# Mutations in an antibody Fv modeled against a Bacillota HTH-like domain-containing protein

The target is an HTH-like domain-containing protein from Bacillota.

Target sequence: MAEYELGMALREAYNNAKRNEIAMSVHLFGIEHGEEILANHYNIQEIARISGIGQSYGVEVSKGVKLSRFVELKKNQL

Starting heavy (HC) and light (LC) chains, each numbered sequentially: VH: EVQLVESGGGLVKPGGSLKLSCAASGFTFSTHYMSWVRQTPEKRLEWVAMIYSKGGKKYYPDSVKGRFTISRDNAKNTLYLQMSSLRSEDTAMYYCARGTKYAFLGYWGQGTLVTVSS VL: DIQMTQSPASQSASLGESVTITCLASQTVNKFLAWYQQKPGKSPQLLIYAADRLADGVPSRFSGSGSGTKFSFKISSLQAEDFVSYYCQQIFKTPWTFGGGTKLEIK

The predicted pose of the binder on its target:
């Protein structure tokens, strides 16, 4: 996905999160897309800026991206 | 120059199906998200579908979810809208639209007319 | 869903006057709001993006303002070609909803 599309996807993850799960949903976004972000050398702060959810969430995205080296999302929600 | 050309509209009975196409040129299709937007006879605009550049995630409003499917063929530079279980309220001009790098819909085709009538 | 309430539905004005069109969102859309112009028989054209930024090639007599839930679109010094329809749209949260439109008519 392009960098601006990652910003759009981050916005959707934020907007669809339960109120008490916002930080978790942003971390899950970072885990889901972390390999792609690292491989393309995308700017996490720019992704957060494009998302419009608040640039401070760049830190929370970065935490998820760091975790993506060690974890992966559960595959099924069948 | 960016060009989007819709086709496949026509007259169909309620409960019927149609597949719309949008031929894209003048840009790298595979790097842009795409959308369908319709305009009713009352001139109301409704967003009806979006698909990311790689085709992995698709979004719909509840009014068409389960009946409409957006898809793309990046090798053919073509966007599609498969419509089924059509209703009279689906009568509209259907536009293909491309997002800008700021995610706003900056480029629209000429539209293709879908009429759902007995 | 985020409802966009656009007002007025129609507005009469004379050449050279200024008009303002308003969109109210039922919840915050931050600055993820666009304004479109639609001429009869044509597709919509993007005029304003991110609430207050002019799209390329758009005359400076068009402007937008606002953030959050209340947005304004202004045309200064109306030209004959400006007496057409205008729509707002939010792209903050799917479904990406439009306002009901404003038809601008010459007196």
């Amino acid at each position: 996905m392009a960098e601006y599309e990652l910003g759009m996807a981050l916005r959707e993850a934020y907007n669809n999160a339960k109120r008490n799960e916002i930080a978790m949903s942003v971390h899950l976004f970072g885990i889901e897309h972390g390999e792609e972000i690292l491989a393309n050398h995308y700017n996490i702060q720019e992704i957060a800026r494009i998302s419009g959810i608040g640039q401070s969430y760049g830190v929370e995205v970065s935490k998820g991206v760091k975790l993506s080296r060690f974890v992966e999302l559960k595959k099924n929600q069948l | 120059e960016v060009q989007l050309v819709e086709s496949g509209g026509g007259l169909v009975k309620p409960g019927g199906s149609l597949k719309l196409s949008c031929a894209a040129s003048g840009f790298t299709f595979s790097t842009h998200y795409m959308s369908w937007v319709r305009q009713t006879p009352e001139k109301r605009l409704e967003w009806v579908a979006m698909i990311y550049s790689k085709g992995g995630k698709k979004y719909y409003p509840d009014s068409v979810k389960g009946r409409f499917t957006i898809s793309r063929d990046n090798a053919k530079n073509t966007l599609y809208l498969q419509m089924s279980s059509l209703r009279s309220e689906d009568t509209a001009m259907y536009y293909c639209a491309r997002g800008t790098k700021y995610a706003f819909l900056g480029y629209w085709g000429q539209g293709t007319l879908v009429t759902v009538s007995s | 869903d985020i409802q966009m309430t656009q007002s007025p539905a129609s507005q009469s004005a004379s050449l050279g006057e200024s008009v303002t069109i308003t969109c109210l969102a039922s919840q915050t859309v931050n600055k993820f709001l666009a304004w479109y112009q639609q001429k009869p028989g044509k597709s919509p054209q993007l005029l304003i993006y991110a609430a207050d930024r002019l799209a390329d090639g758009v005359p400076s007599r068009f402007s937008g303002s606002g953030s959050g839930t209340k947005f304004s679109f202004k045309i200064s010094s109306l030209q004959a070609e400006d007496f057409v329809s205008y729509y707002c749209q939010q792209i903050f949260k799917t479904p990406w909803t439009f306002g009901g439109g404003t038809k601008l008519e010459i007196k």

All structures here are computed models, and the binding outcomes are predictions drawn from them rather than measurements.

## HC S53→K

Carrying HC S53→K, the Fv is probably a far weaker binder than the baseline, which at this point is the starting design. The serine hydrogen-bonds to target E5 through both its backbone and its side chain. Lysine could in principle pair with that glutamate, but the mutant cannot be placed reliably on the target. A short hydroxyl may fit where a long, charged side chain does not.

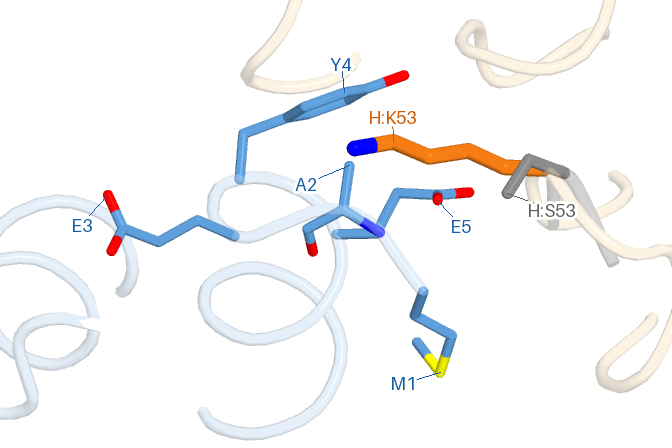
HC S53→K overlaid on the baseline pose near target M1, Y4 and E5, with the old side chain gray, the new one orange and target residues blue. Throughout, dashed lines are the polar contacts of just the one model drawn; the discussion ignores those that don't recur across predictions.

## LC F32→Y

The LC F32→Y mutant's engagement with the target likely fades. In CDR-L1, the phenylalanine lies against target R11, S51 and G52. Tyrosine keeps these contacts and adds a hydrogen bond to the backbone of target I50, so the contacts do not explain the decline. The baseline keeps phenylalanine.

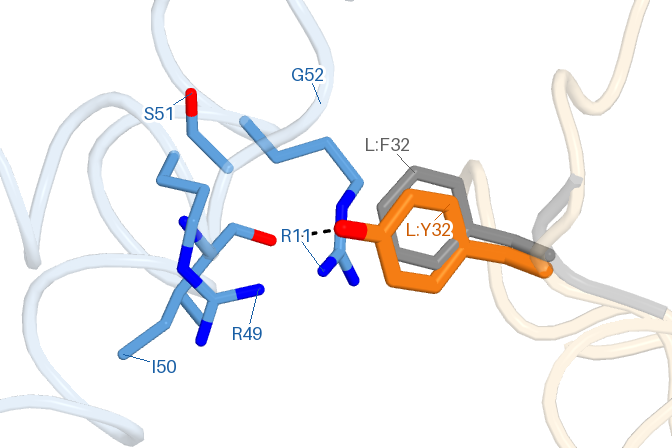
LC F32→Y beside target R11, I50, S51 and G52.

## HC Y33→R

The model estimates that HC Y33→R sharply diminishes binding, and it is not adopted. This CDR-H1 tyrosine rests on target Y4 and M8, and its backbone hydrogen-bonds to the former. With arginine, no dependable complex emerges. A flexible, charged side chain is plausibly a poor substitute for a ring on this aromatic and hydrophobic patch.

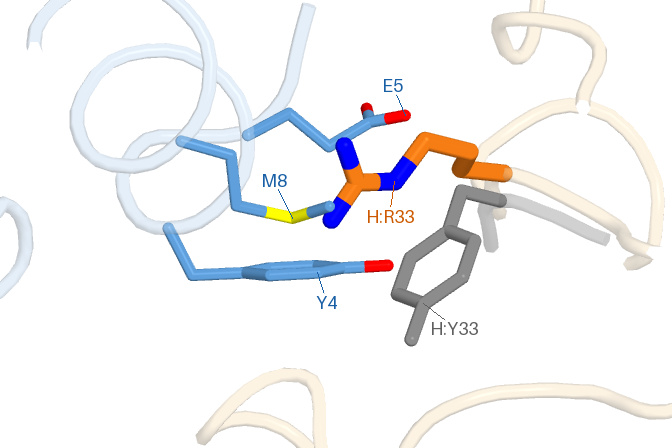
HC Y33→R overlaid on the baseline pose, with target Y4, E5 and M8.

## LC F32→I

With LC F32→I, the Fv is probably a stronger binder, and this mutant becomes the baseline. Isoleucine keeps the packing against target R11 and G52 while giving up target S51. Given the tyrosine result, the site may prefer a compact aliphatic group to a ring.

Contacts also shift elsewhere. HC H32 gains a hydrogen bond to target Y4, HC Y59 gains one to target E12, and HC Y33 now leans on target E5. Meanwhile, HC K57 loses its salt bridge to target E32, and LC T94 loses its hydrogen bonds to target E12. The benefit may therefore lie partly in how the whole Fv settles.

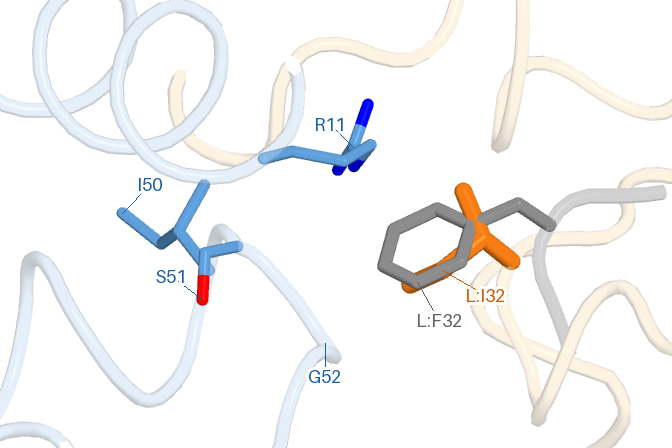
LC F32→I beside target R11, I50, S51 and G52.

## HC K54→L

The HC K54→L mutant's engagement likely remains steady. The CDR-H2 lysine packs against target M1 and forms a salt bridge with target E36, whereas leucine only grazes the methionine. The salt bridge thus appears dispensable, as solvent-exposed ion pairs often are. The baseline is unchanged.

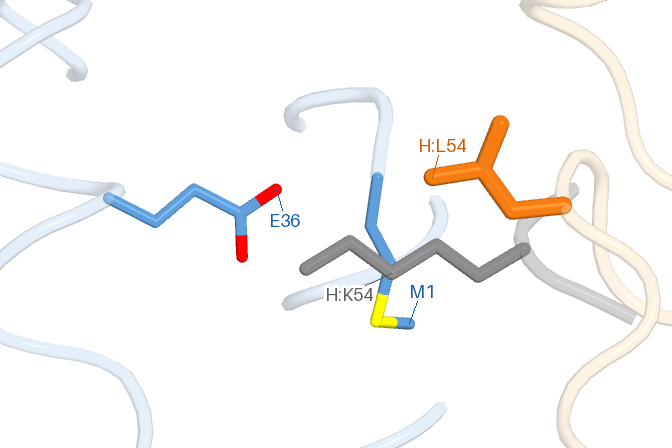
HC K54→L with target M1 and E36.

## HC H32→Y + HC Y52→R + LC K93→N

By the model's estimate, HC H32→Y + HC Y52→R + LC K93→N greatly weakens binding, and none of the three is kept. In the baseline, HC H32 packs against and hydrogen-bonds to target Y4. HC Y52 covers target M1, M8 and A9, bonding to the backbone of the last, and LC K93 rests on target N15. The mutant's placement is too uncertain to show new contacts. Losing the broad ring at HC 52 is a plausible cause, but the mutations cannot be separated.

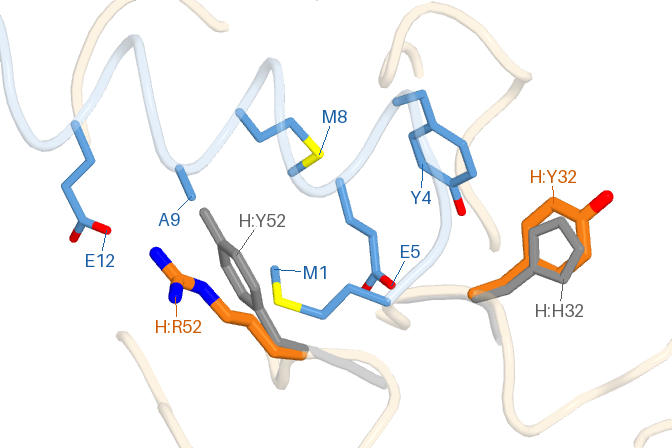
HC Y52→R and HC H32→Y overlaid on the baseline pose, with target M1, Y4, E5, M8, A9 and E12.

## LC N30→I

An Fv bearing LC N30→I is probably a much weaker binder, so the asparagine stays. Its amide hydrogen-bonds to the backbone of G52 in a target loop. Isoleucine cannot make that bond and merely brushes target G52 and I53. The salt bridge from HC K54 to target E36 also disappears, but its earlier loss was tolerated, which points to the missing hydrogen bond as the likelier cause.

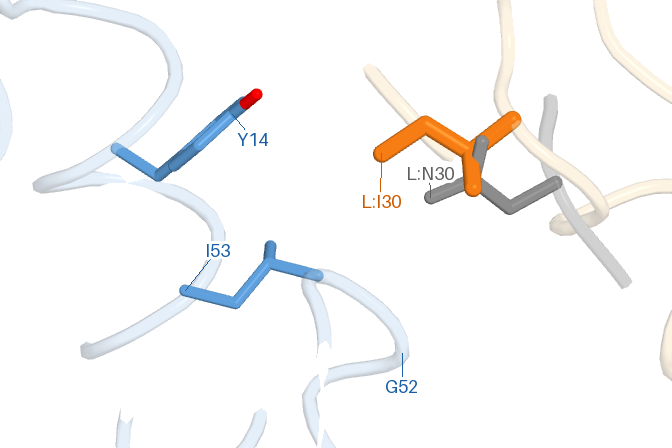
LC N30→I near target Y14, G52 and I53.

## HC Y33→E + HC T100→R + HC K101→Y

Engagement by the HC Y33→E + HC T100→R + HC K101→Y mutant likely falls steeply, leaving the baseline in place. The two CDR-H3 residues are marginal contacts: both skim target Y4, and HC K101 also skims target I50. HC Y33, by contrast, packs against target Y4, E5 and M8. No credible binding arrangement is found for the mutant. Replacing that ring with an acid next to target E5 is the obvious suspect, although the other mutations may contribute.

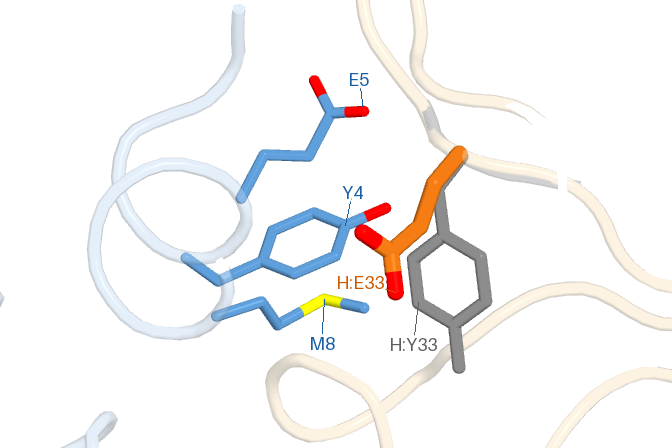
HC Y33→E overlaid on the baseline pose, with target Y4, E5 and M8.

## HC Y33→D

The model predicts that HC Y33→D alone severely reduces binding, and it too is discarded. Again no reliable complex is obtained. Aspartate is too short and polar to replace the ring's packing, and it may be repelled by target E5. Since arginine also fares badly, the shared problem is more likely the exchange of an aromatic surface for a charge than the sign of that charge.

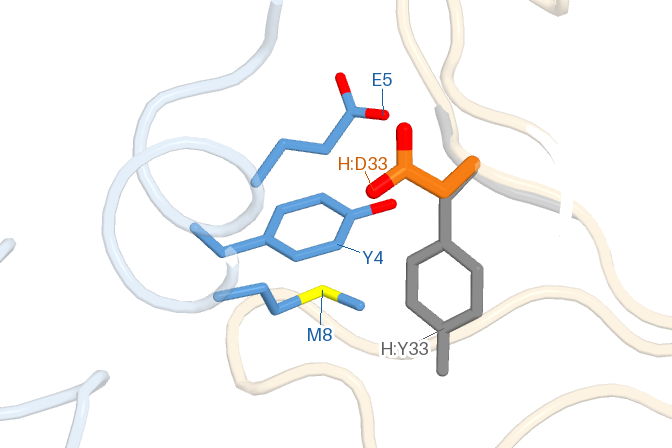
HC Y33→D overlaid on the baseline pose, with target Y4, E5 and M8.

## LC F92→L

Carrying LC F92→L, the Fv probably binds far more weakly, and the baseline stands. The CDR-L3 phenylalanine packs against target R11 and N15. Leucine preserves the arginine contact and the backbone hydrogen bond to target N15, but no longer packs against that asparagine. This site seems to need a broad, flat side chain that spans both residues.

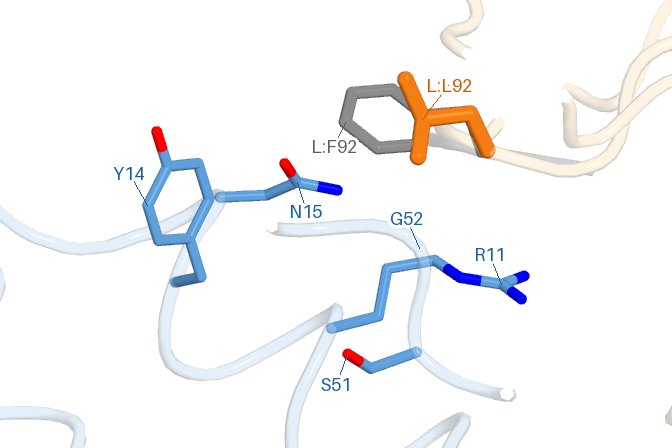
LC F92→L among target R11, Y14, N15, S51 and G52.

## HC T31→D + HC K54→W + LC F92→W

The HC T31→D + HC K54→W + LC F92→W mutant's engagement likely intensifies, and all three mutations enter the baseline. LC W92 retains the phenylalanine's contacts, extends to target Y14, G52 and I53, and adds a side-chain hydrogen bond to target N15. Its larger indole ring thus bridges a target helix and a neighboring loop.

HC W54 keeps the packing against target M1 but gives up the salt bridge to target E36. HC D31, like the threonine, makes only glancing contact with target A2 and E5, now also reaching target Y4. Elsewhere, HC Y33 stops packing against target E5. The contacts suggest LC W92 as the main contributor, consistent with the leucine result, but no mutant isolates it.

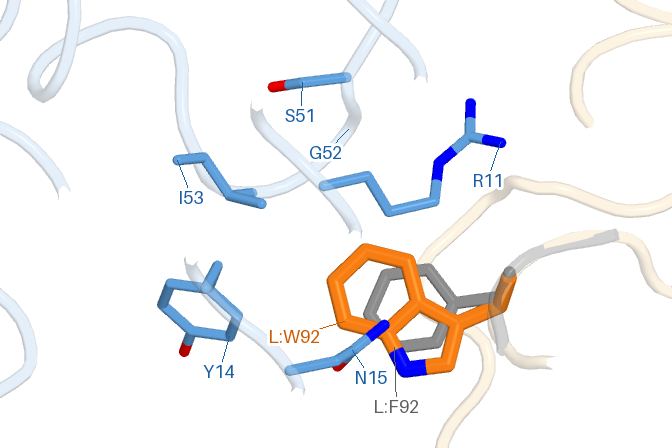
LC F92→W among target R11, Y14, N15, S51, G52 and I53.

## HC Y52→R + HC S53→V + LC W92→F

In the model, HC Y52→R + HC S53→V + LC W92→F causes a large loss of binding, and the set is rejected. The mutations remove the ring lying over target M1, E5 and M8, the hydroxyl bonded to target E5, and the indole's extra reach. The mutant has no well-defined position on the target. Earlier baselines dock convincingly with LC F92, so the HC mutations are more suspect, though their individual effects are unknown.

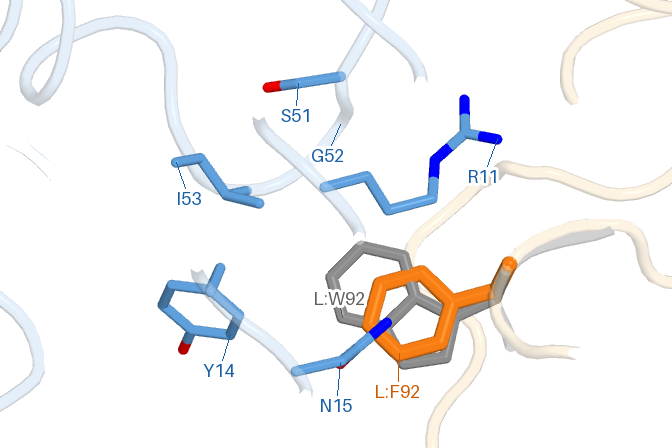
LC W92→F overlaid on the baseline pose, with target R11, Y14, N15, S51, G52 and I53.

## HC Y33→F + HC G99→R + LC I91→L

With HC Y33→F + HC G99→R + LC I91→L, the Fv is probably a far weaker binder, and the baseline is retained. Before mutation, HC Y33 covers target Y4 and M8, HC G99 lies just within reach of target Y4, and the backbone of LC I91 hydrogen-bonds to target R11. The mutant's modeled complex is unreliable. Two of the mutations are conservative, whereas arginine in place of glycine could crowd the interface or distort CDR-H3. Whether phenylalanine alone would serve at HC 33 remains open.

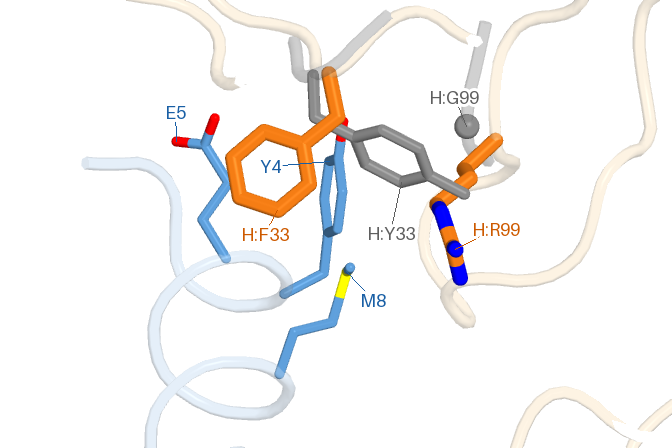
HC Y33→F and HC G99→R near target Y4, E5 and M8.

## HC K101→F + LC I91→E + LC W96→Y

The HC K101→F + LC I91→E + LC W96→Y mutant's engagement likely drops markedly, so it is set aside. In the baseline, HC K101 skims target Y4 and I50, LC I91 bonds to target R11 through its backbone, and LC W96 packs against target M8. The model cannot settle on a trustworthy placement for the mutant. Glutamate might have paired with the target arginine, but burying a charge or shrinking the ring against target M8 could be costly. The cause is unresolved.

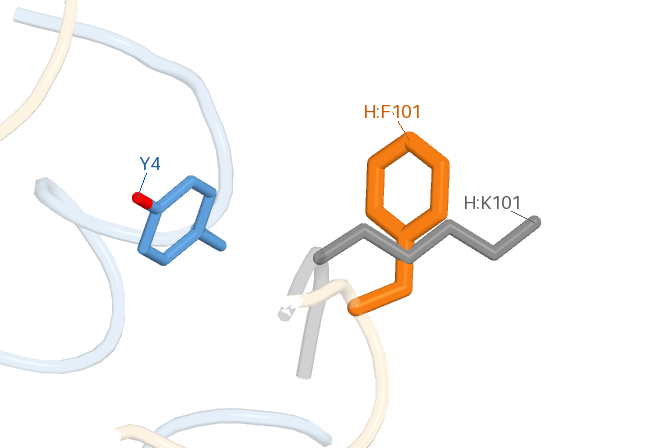
HC K101→F overlaid on the baseline pose beside target Y4.

## HC Y102→T

The model estimates that HC Y102→T leaves binding essentially unchanged, and the tyrosine is kept. It makes only faint contact with target E46 and I50, and threonine is similarly distant from target R49 and I50. This CDR-H3 position appears peripheral.

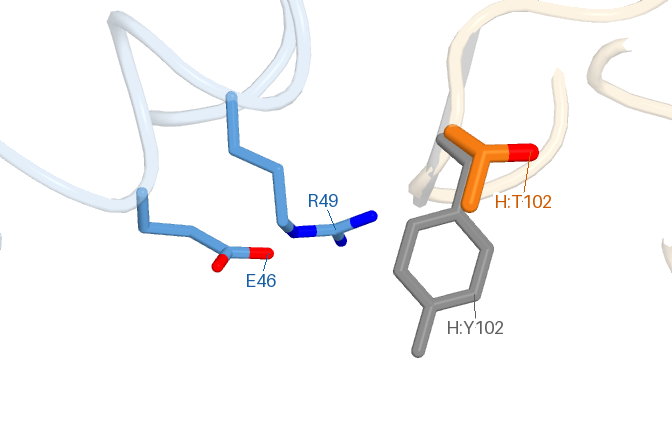
HC Y102→T near target E46 and R49.

## The resulting design

The best design overall carries HC T31→D + HC K54→W + LC F32→I + LC F92→W. It is predicted to bind far better than the starting Fv, with a confidently modeled interface.

Its sequences are: VH: EVQLVESGGGLVKPGGSLKLSCAASGFTFSDHYMSWVRQTPEKRLEWVAMIYSWGGKKYYPDSVKGRFTISRDNAKNTLYLQMSSLRSEDTAMYYCARGTKYAFLGYWGQGTLVTVSS VL: DIQMTQSPASQSASLGESVTITCLASQTVNKILAWYQQKPGKSPQLLIYAADRLADGVPSRFSGSGSGTKFSFKISSLQAEDFVSYYCQQIWKTPWTFGGGTKLEIK

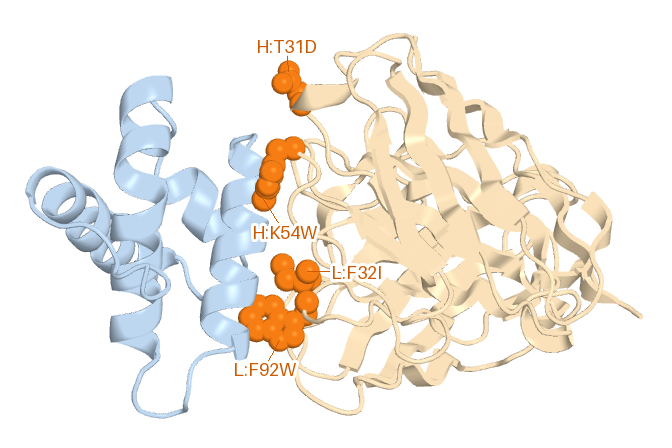
The whole final complex, with the target pale blue, the binder pale orange and side chains that differ from the start shown as orange spheres.

## What the target wants from a binder

The predictions favor aromatic cover over target Y4 and M8, supplied chiefly by HC Y33 and HC Y52, with HC A103 and LC W96 also meeting the methionine. Polar partners complete this face: a small hydroxyl at HC 53 for target E5, HC H32 for target Y4 and HC Y59 for target E12. Of these positions, only HC 33 and HC 53 are tested by single mutations.

Around target R11, N15 and G52, the predictions favor a large aromatic at LC 92, with tryptophan in the best design, a compact hydrophobe at LC 32, and an amide at LC 30 that bonds to the target backbone. HC 54 and HC 102 appear more permissive.

They disfavor a charge at HC 33, lysine at HC 53, tyrosine at LC 32, and aliphatic replacements at LC 30 or LC 92. Arginine at HC 52 is also suspect, though it appears only in combinations. An added hydrogen bond or a complementary charge does not by itself ensure better predicted binding to this target.